# Tuning a minibinder against a 16S rRNA aminocarboxypropyltransferase

The target is a 16S rRNA aminocarboxypropyltransferase, or possibly one domain of it, from the TACK group of archaea.

Target sequence: MKLQVLMFYQDDPKKCTAAKMVKFGLAQSIKKIGTKGLVLDPFSKNTLMSKDKSLINSIVGIDCSWNLADQAFSKKFNGIKRKLPPLLAGNPVNYAKLNKLTTVEALAASLFILGQKEQGLELLEKFKWGHTFYELNQNLFDEYLKLENEEQIELILKDYGLL

Starting minibinder, 86 residues: NEHILETIREANEWYERYKRLKERKQRAKKELEENGGGEQGDELRALISRLERAIAHAWRVYKTLKRIIRDLIREYERNERREGRQ

The predicted pose of the binder on its target:
């Protein structure tokens, strides 16, 4: 699966996971999103499901400073917009906190949900804490691979104690 | 260290969640033995299966947080020795 990042108004690219992925050749830096790009948009009403794999040819992470997220996602981008189902962060700043994901965690989660486990693990391997993200969410990914509709998400969250 | 304490609190919450899920599973199993016929029995078996997966998840998160806490304490103690001694 092709990975792409749109880096929007970055103050310090040396500290962002998107820039690191581009440096290591794991993702391509882009300026325009194609119509078959899956855009990871936390403001989307539609949750990513494994069936979306047939609609896309790339996964796009938008990486911007936290202050500008509303502005960045208010732009009308091409592509198919999805949010991730709730996941626990593995990064050292937000251990086990819900939905506090880095760009690399978001891209890896998309790969797991789309059935690209081997590629997701290879992506996370480049980060010292990457295995922690997989460990924390392994059972949730097993549930999210089977999603058919939005109603199932609330049941999973309730059963797993995330609500 | 505030970060360590926060992580310990999170681990304790996940351990308590694990215990509550186990208790729910035991109650559902008892009810299945008493009322396991027909559609109600099918619903109880489905509930038990979901609880087993949720229990496994809660246990995994707890174990992962315990490892993280251990690593954080080792780092804190290493830094204290450097700062507290020549």
């Amino acid at each position: 699966m092709k990975l792409q990042v749109l880096m929007f108004y970055q103050d310090d690219p040396k500290k962002c996971t998107a820039a690191k992925m581009v440096k290591f050749g794991l993702a391509q830096s882009i300026k325009k999103i194609g119509t078959k790009g899956l855009v990871l948009d936390p403001f989307s009403k539609n949750t990513l499901m494994s069936k979306d794999k047939s609609l896309i040819n790339s996964i796009v992470g938008i990486d911007c400073s936290w202050n500008l997220a509303d502005q960045a996602f208010s732009k009308k981008f091409n592509g198919i917009k999805r949010k991730l189902p709730p996941l626990l962060a593995g990064n050292p700043v937000n251990y086990a906190k819900l939905n506090k994901l880095t760009t690399v965690e978001a891209l890896a989660a998309s790969l797991f949900i789309l059935g690209q486990k081997e590629q997701g693990l290879e992506l996370l391997e480049k980060f010292k804490w990457g295995h922690t993200f997989y460990e924390l969410n392994q059972n949730l990914f097993d549930e999210y691979l089977k999603l058919e509709n939005e109603e199932q998400i609330e049941l999973i969250l309730k059963d797993y104690g995330l609500l | 260290n505030e970060h360590i304490l926060e992580t310990i609190r999170e681990a304790n919450e996940w351990y308590e969640r694990y215990k509550r899920l186990k208790e729910r599973k035991q109650r559902a199993k008892k009810e299945l033995e008493e009322n396991g016929g027909g559609e109600q029995g099918d619903e109880l078996r489905a509930l038990i299966s979901r609880l087993e997966r949720a229990i496994a998840h809660a246990w995994r998160v707890y174990k992962t947080l315990k490892r993280i806490i251990r690593d954080l304490i080792r780092e804190y103690e290493r830094n204290e020795r450097r700062e507290g001694r020549q």

The site combines helical residues, including E135, L136, Q138, N139, L140, E143, D159 and Y160, with loop residues such as L88, Y95, A96, K97, G161 and L162. Throughout, residues numbered 88 or higher belong to the target and lower numbers to the binder, which met the site with two helices.

All structures and binding effects here were computed, not measured, and may be mistaken. Each round made changes to the template, the best design up to that point, and was compared with it.

## Round 1: E10→K + R60→Q

Through E10→K + R60→Q, the binder's predicted affinity for the target rose. On helix 1, E10 had only grazed the target's Y95–K97 loop, whereas lysine hydrogen-bonded to the Y95 backbone. On helix 2, glutamine kept a hydrogen bond to Q138 but gave up arginine's packing and its bond to N139. Binder T64 gained a hydrogen bond to E135, and E6 lost its salt bridge to K97.

Lysine can donate to a backbone carbonyl, as glutamate cannot, which may have helped, though neither change was tested alone. Both entered the template.

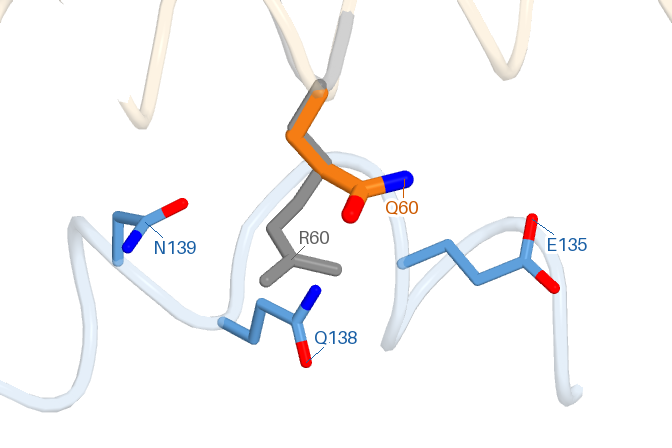
R60→Q beside target E135, Q138 and N139, with the old side chain in gray, the new one in orange and target residues in blue. The close-ups each come from a single predicted structure, whose polar contacts are dashed; the text follows the consensus of the predictions, so the two can differ.

## Round 2: L21→R + L72→W

L21→R + L72→W: about the same predicted binding. Both leucines had been marginal, L21 near target D159 and L72 near Y95. Arginine reached the D159 backbone with a hydrogen bond, while tryptophan found no lasting contact. An added bond at the exposed rim may be worth little, because water competes for the same partners. The template stayed as it was.

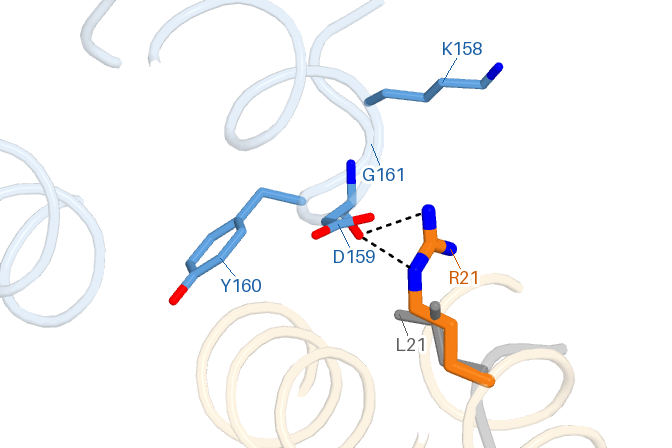
L21→R beside target K158, D159, Y160 and G161.

## Round 3: E6→V + I68→S

Predicted affinity after E6→V + I68→S was greatly reduced. Valine lost E6's faint touch on target K97. Serine still lay against Y95, as I68 had, and added a hydrogen bond to it, but three bonds from helix 2 disappeared: Q60 to Q138, T64 to E135 and R67 to T132. A small polar side chain probably covered the tyrosine ring less well than isoleucine, perhaps unsettling its neighbors. The pair was discarded.

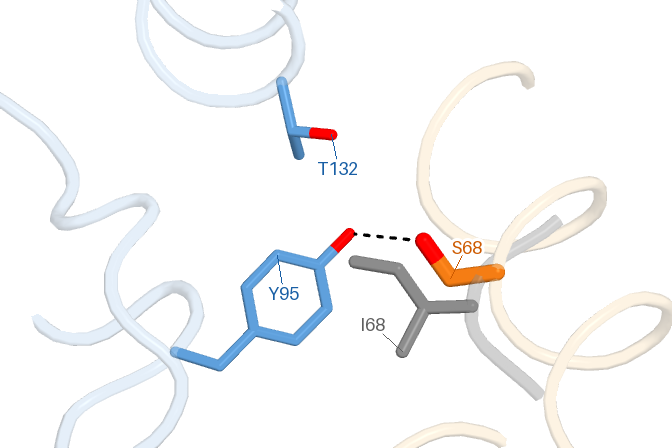
I68→S beside target Y95 and T132.

## Round 4: E6→A + L72→M

The affinity prediction for E6→A + L72→M showed no real departure from the template. Alanine made no steady contact where E6 had brushed target K97, and flexible methionine settled against Y95, which L72 had hardly reached. Unless the two effects canceled, neither position contributed much in this form. Neither change was kept.

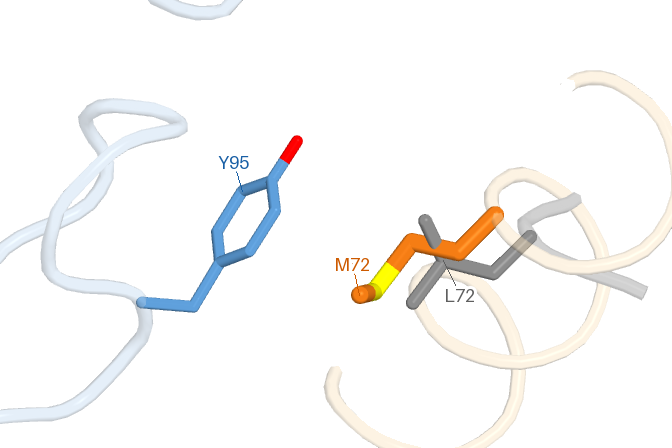
L72→M beside target Y95.

## Round 5: W14→I + R53→F

With W14→I + R53→F, modelled affinity fell sharply. W14 had rested on target L162, and the shorter isoleucine lost that contact. R53 had formed a salt bridge with E143, despite lying near the like-charged K146. Phenylalanine left only a backbone hydrogen bond to N139 at this position. Losing either the large nonpolar surface or the charge pair could explain the drop, and the template retained both.

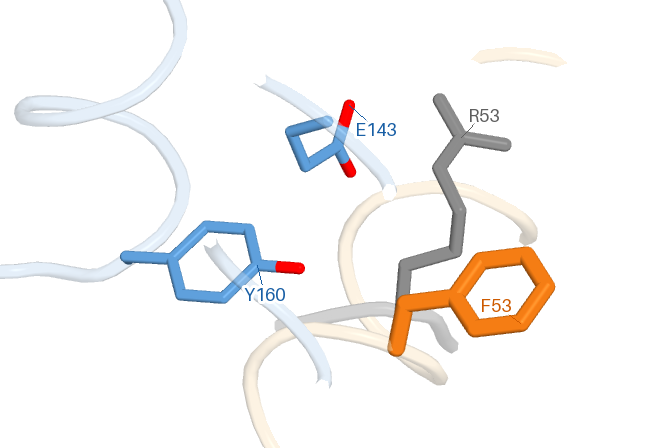
R53→F beside target E143 and Y160.

## Round 6: E6→K + L65→Q

E6→K + L65→Q: a much worse binder in the prediction. Lysine placed a positive charge near target K97, where glutamate had been complementary. Glutamine packed on Y95, whereas L65 had lightly touched A96, and binder V61 lost its packing on L88. Charge repulsion and a polar amide in nonpolar surroundings were both plausible costs. New hydrogen bonds from binder R17 to the K158 and D159 backbone did not compensate, and the variant was dropped.

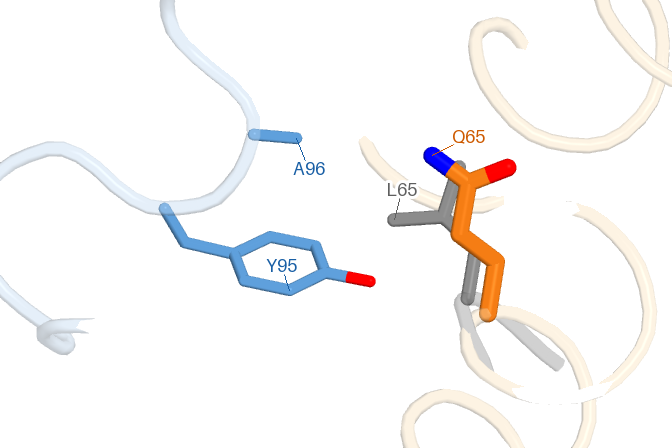
L65→Q beside target Y95 and A96.

## Round 7: K10→R + L65→V

Expected affinity after K10→R + L65→V was reduced. Arginine preserved lysine's hydrogen bond to the target's Y95 backbone and added packing on A96 and K97, but brought its charge close to K97. Valine only skimmed A96 and L136. Elsewhere, binder R50 lost its packing on L155 and Q60 its bond to Q138. Repulsion may have contributed, as may valine's weaker preference for helices. K10 and L65 remained.

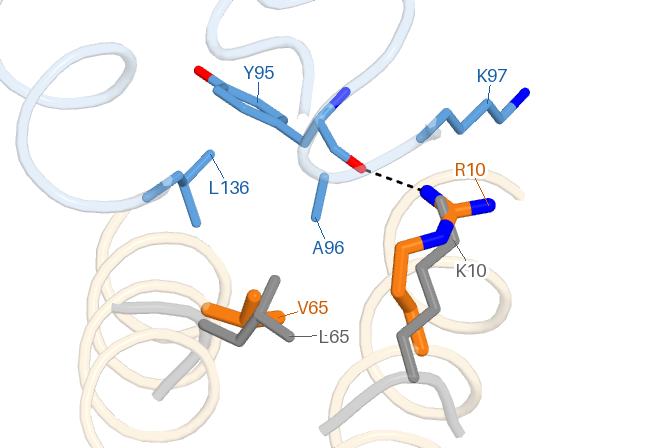
K10→R + L65→V beside target Y95, A96, K97 and L136.

## Round 8: R50→E + I68→V

For R50→E + I68→V, the prediction was a steep decline from the template. The variant could not be placed reliably on the target, so its contacts were unknown. In the template, R50 packed on target L155 and formed a salt bridge with D159, while I68 lay on Y95. Glutamate would face D159 with a like charge, a likely penalty, and valine would offer Y95 less surface. Both changes were set aside.

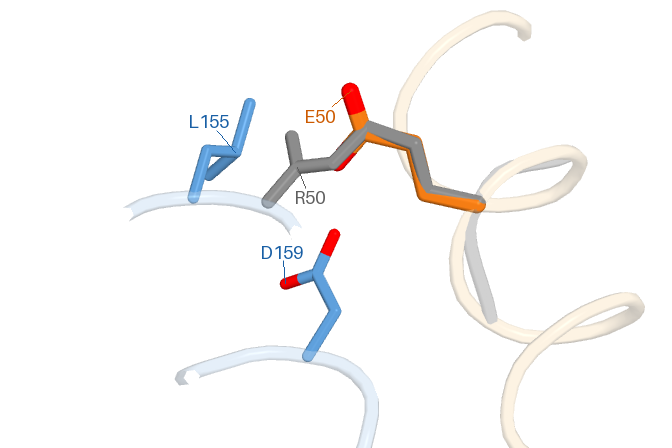
R50→E beside target L155 and D159, with the variant laid onto the earlier design's pose.

## Round 9: R17→F + S49→A

Through R17→F + S49→A, computed affinity rose. R17 had packed on target G161 alone, while phenylalanine covered both Y160 and G161. Glycine leaves its backbone exposed, so a flat ring can lie close to it while meeting the neighboring tyrosine.

Position 49 on helix 2 made no steady contact before or after, but alanine favors helices more than serine does and may have helped indirectly. The credit could not be divided, and both changes joined the template.

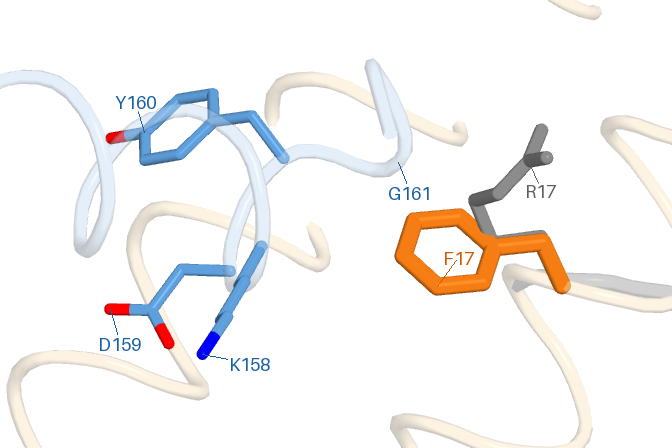
R17→F beside target K158, D159, Y160 and G161.

## Round 10: F17→Q + H57→F

F17→Q + H57→F: weaker predicted binding. Glutamine scarcely met target Y160 and G161, where F17 had packed. Phenylalanine at 57 kept histidine's contacts with N139, L140 and Y160 and extended to L88 and L162. Further along helix 2, however, T64 lost its bond to E135 and I68 its packing on T132. The wider contact at 57 may have been outweighed by these losses and the missing ring at 17. The template was unchanged.

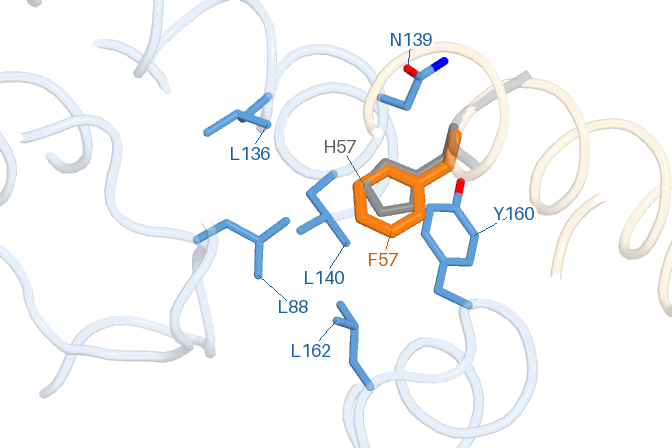
H57→F among target L88, L136, N139, L140, Y160 and L162.

## Round 11: F17→Y + V61→I

Modelled affinity after F17→Y + V61→I was far lower. Tyrosine hydrogen-bonded to the target backbone at D159 and G161 and stayed on G161, but no longer packed on Y160. V61 had contacted both L88 and L136, whereas the larger isoleucine held only L136. Binder L65 also came off A96, and I68 off T132. The extra bulk at 61 or the hydroxyl at 17 may have shifted the fit. Neither was carried forward.

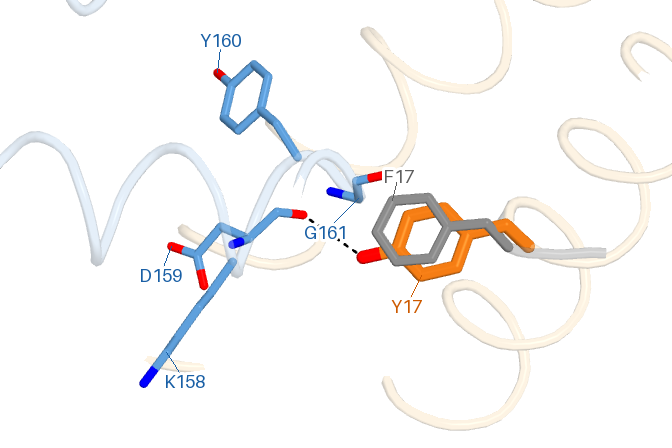
F17→Y beside target K158, D159, Y160 and G161.

## Round 12: F17→L + Q60→L

The prediction for F17→L + Q60→L was a decline in affinity from the template. Leucine at 17 kept target G161 but lost Y160, suggesting that nonpolar character alone did not replace the ring. Leucine at 60 packed on Q138 but could not reproduce glutamine's hydrogen bond. The T64 bond to E135 and the I68 contact with T132 went too. F17 and Q60 stayed.

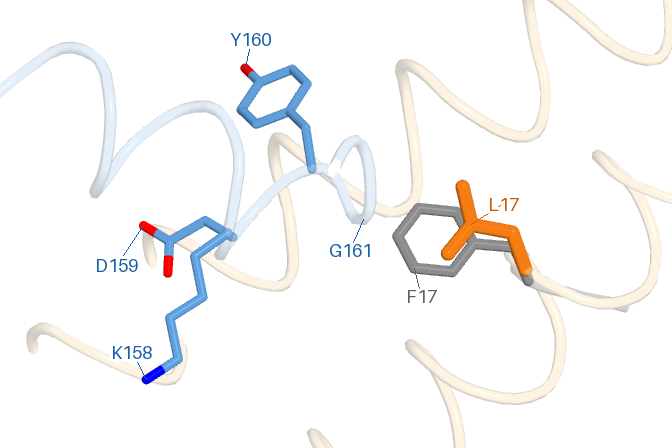
F17→L beside target K158, D159, Y160 and G161.

## Round 13: F17→Q + H57→W

With F17→Q + H57→W, expected affinity fell. This time glutamine traded F17's packing for a hydrogen bond to the target's Y160 backbone. Tryptophan kept histidine's contacts, reached L88 and L162, and hydrogen-bonded to the L136 backbone, while Q60 lost its bond to Q138 and I68 its contact with T132. Since both larger rings at 57 were paired with F17→Q, their own effect remained unresolved. The variant was not kept.

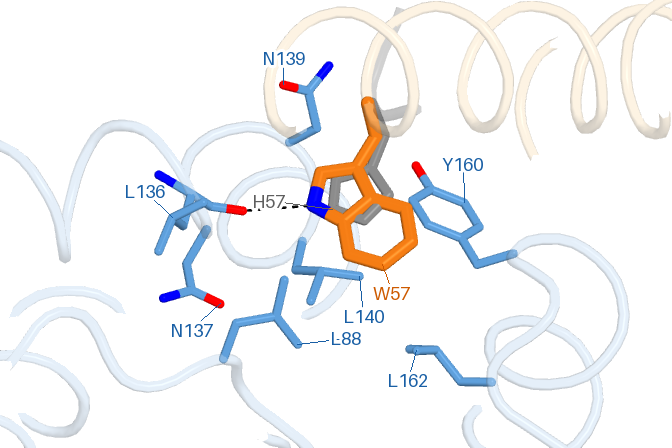
H57→W among target L88, L136, N139, L140, Y160 and L162.

## Round 14: V61→N + L65→I

V61→N + L65→I: a poorer binder by prediction. Asparagine stayed on target L136 and hydrogen-bonded to its backbone, but lost valine's contact with L88. Isoleucine only grazed A96 and L136, where L65 had packed on A96. Placing an amide among leucines probably cost more than its bond returned, and branching near the backbone may have suited position 65 poorly. The template stood.

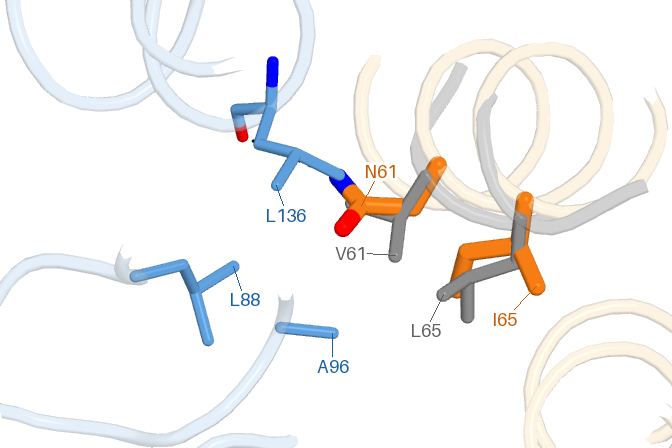
V61→N + L65→I beside target L88, A96 and L136.

## Round 15: E6→D + A54→W

Computed affinity after E6→D + A54→W dropped steeply, and no trustworthy binding position emerged. Aspartate retained the charge of E6, which had only brushed target K97. A54 had sat just beside D159 and Y160, so tryptophan may have had no room there. A clash is the more natural reading, but there were no reliable contacts to confirm it. The pair was rejected.

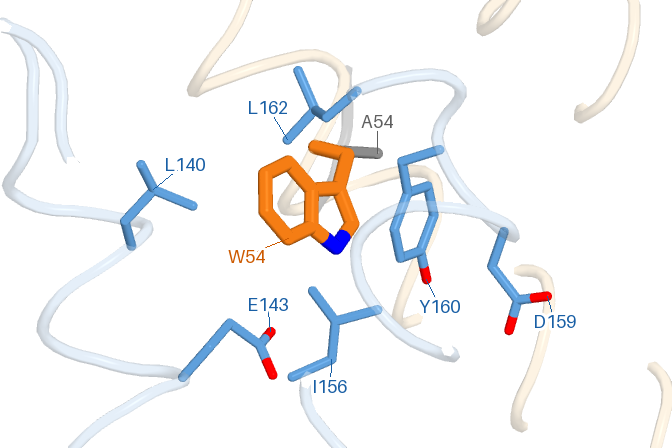
A54→W beside target L140, E143, I156, D159, Y160 and L162.

## Round 16: A56→L + L65→M

For A56→L + L65→M, predicted affinity declined from the template. Leucine at 56 was as marginal to target N139 as alanine had been, and methionine packed on A96 as L65 had. Binder A54 gained packing on D159, while K10 lost it on A96. These small shifts did not clearly explain the result. Neither change was adopted.

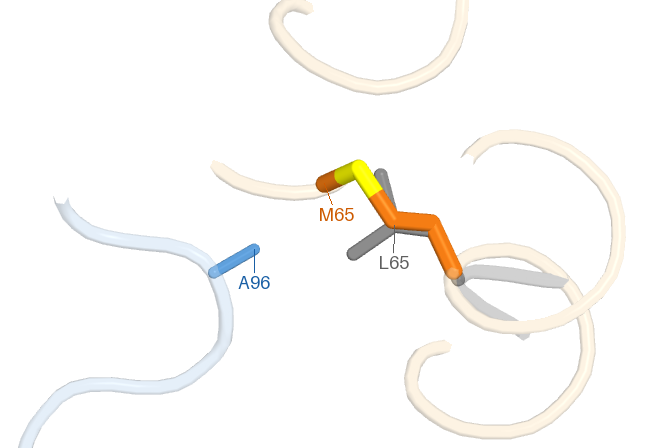
L65→M beside target A96.

## What the target wants from a binder

The best design came from round 9 and carried E10→K + R17→F + S49→A + R60→Q. It was predicted to bind far better than the start, with a confidently modelled interface.

Final sequence: NEHILETIRKANEWYEFYKRLKERKQRAKKELEENGGGEQGDELRALIARLERAIAHAWQVYKTLKRIIRDLIREYERNERREGRQ

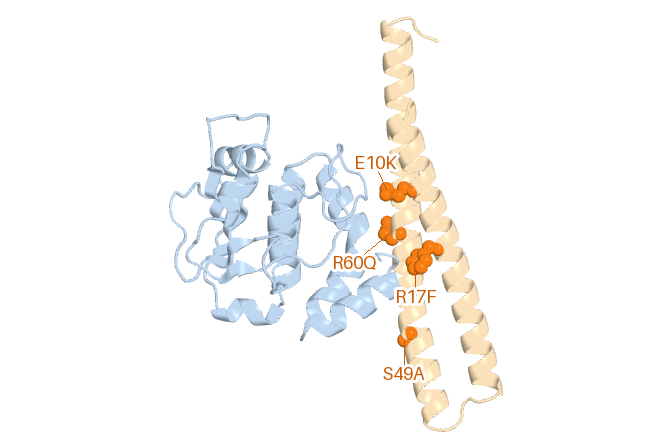
The final complex, with the target in pale blue, the binder in pale orange and side chains that differ from the start as orange spheres.

Because changes came in pairs, the preferences at single positions are inferences. On helix 1, the predictions favor lysine at 10, which finally packed on target A96, tryptophan at 14 against L162, and phenylalanine at 17 across Y160 and G161.

On helix 2, they favor histidine at 57 against N139, L140 and Y160, followed by closely fitted nonpolar side chains: V61 on L88 and L136, L65 on A96, and I68 on Y95 and T132. Around these, the favored design matched the target's acids with arginines, pairing R50 with D159, R53 with E143 and R67 with E135. Q60 and T64 supplied hydrogen bonds to Q138 and E135.

The predictions argue against a negative charge facing D159, added positive charge close to K97, bulk at 54, a smaller residue at 14, and polar replacements at 61, 65 or 68. Even similar nonpolar substitutes at those three positions appeared only in designs predicted to bind more weakly, and new hydrogen bonds did not rescue variants that gave up established packing.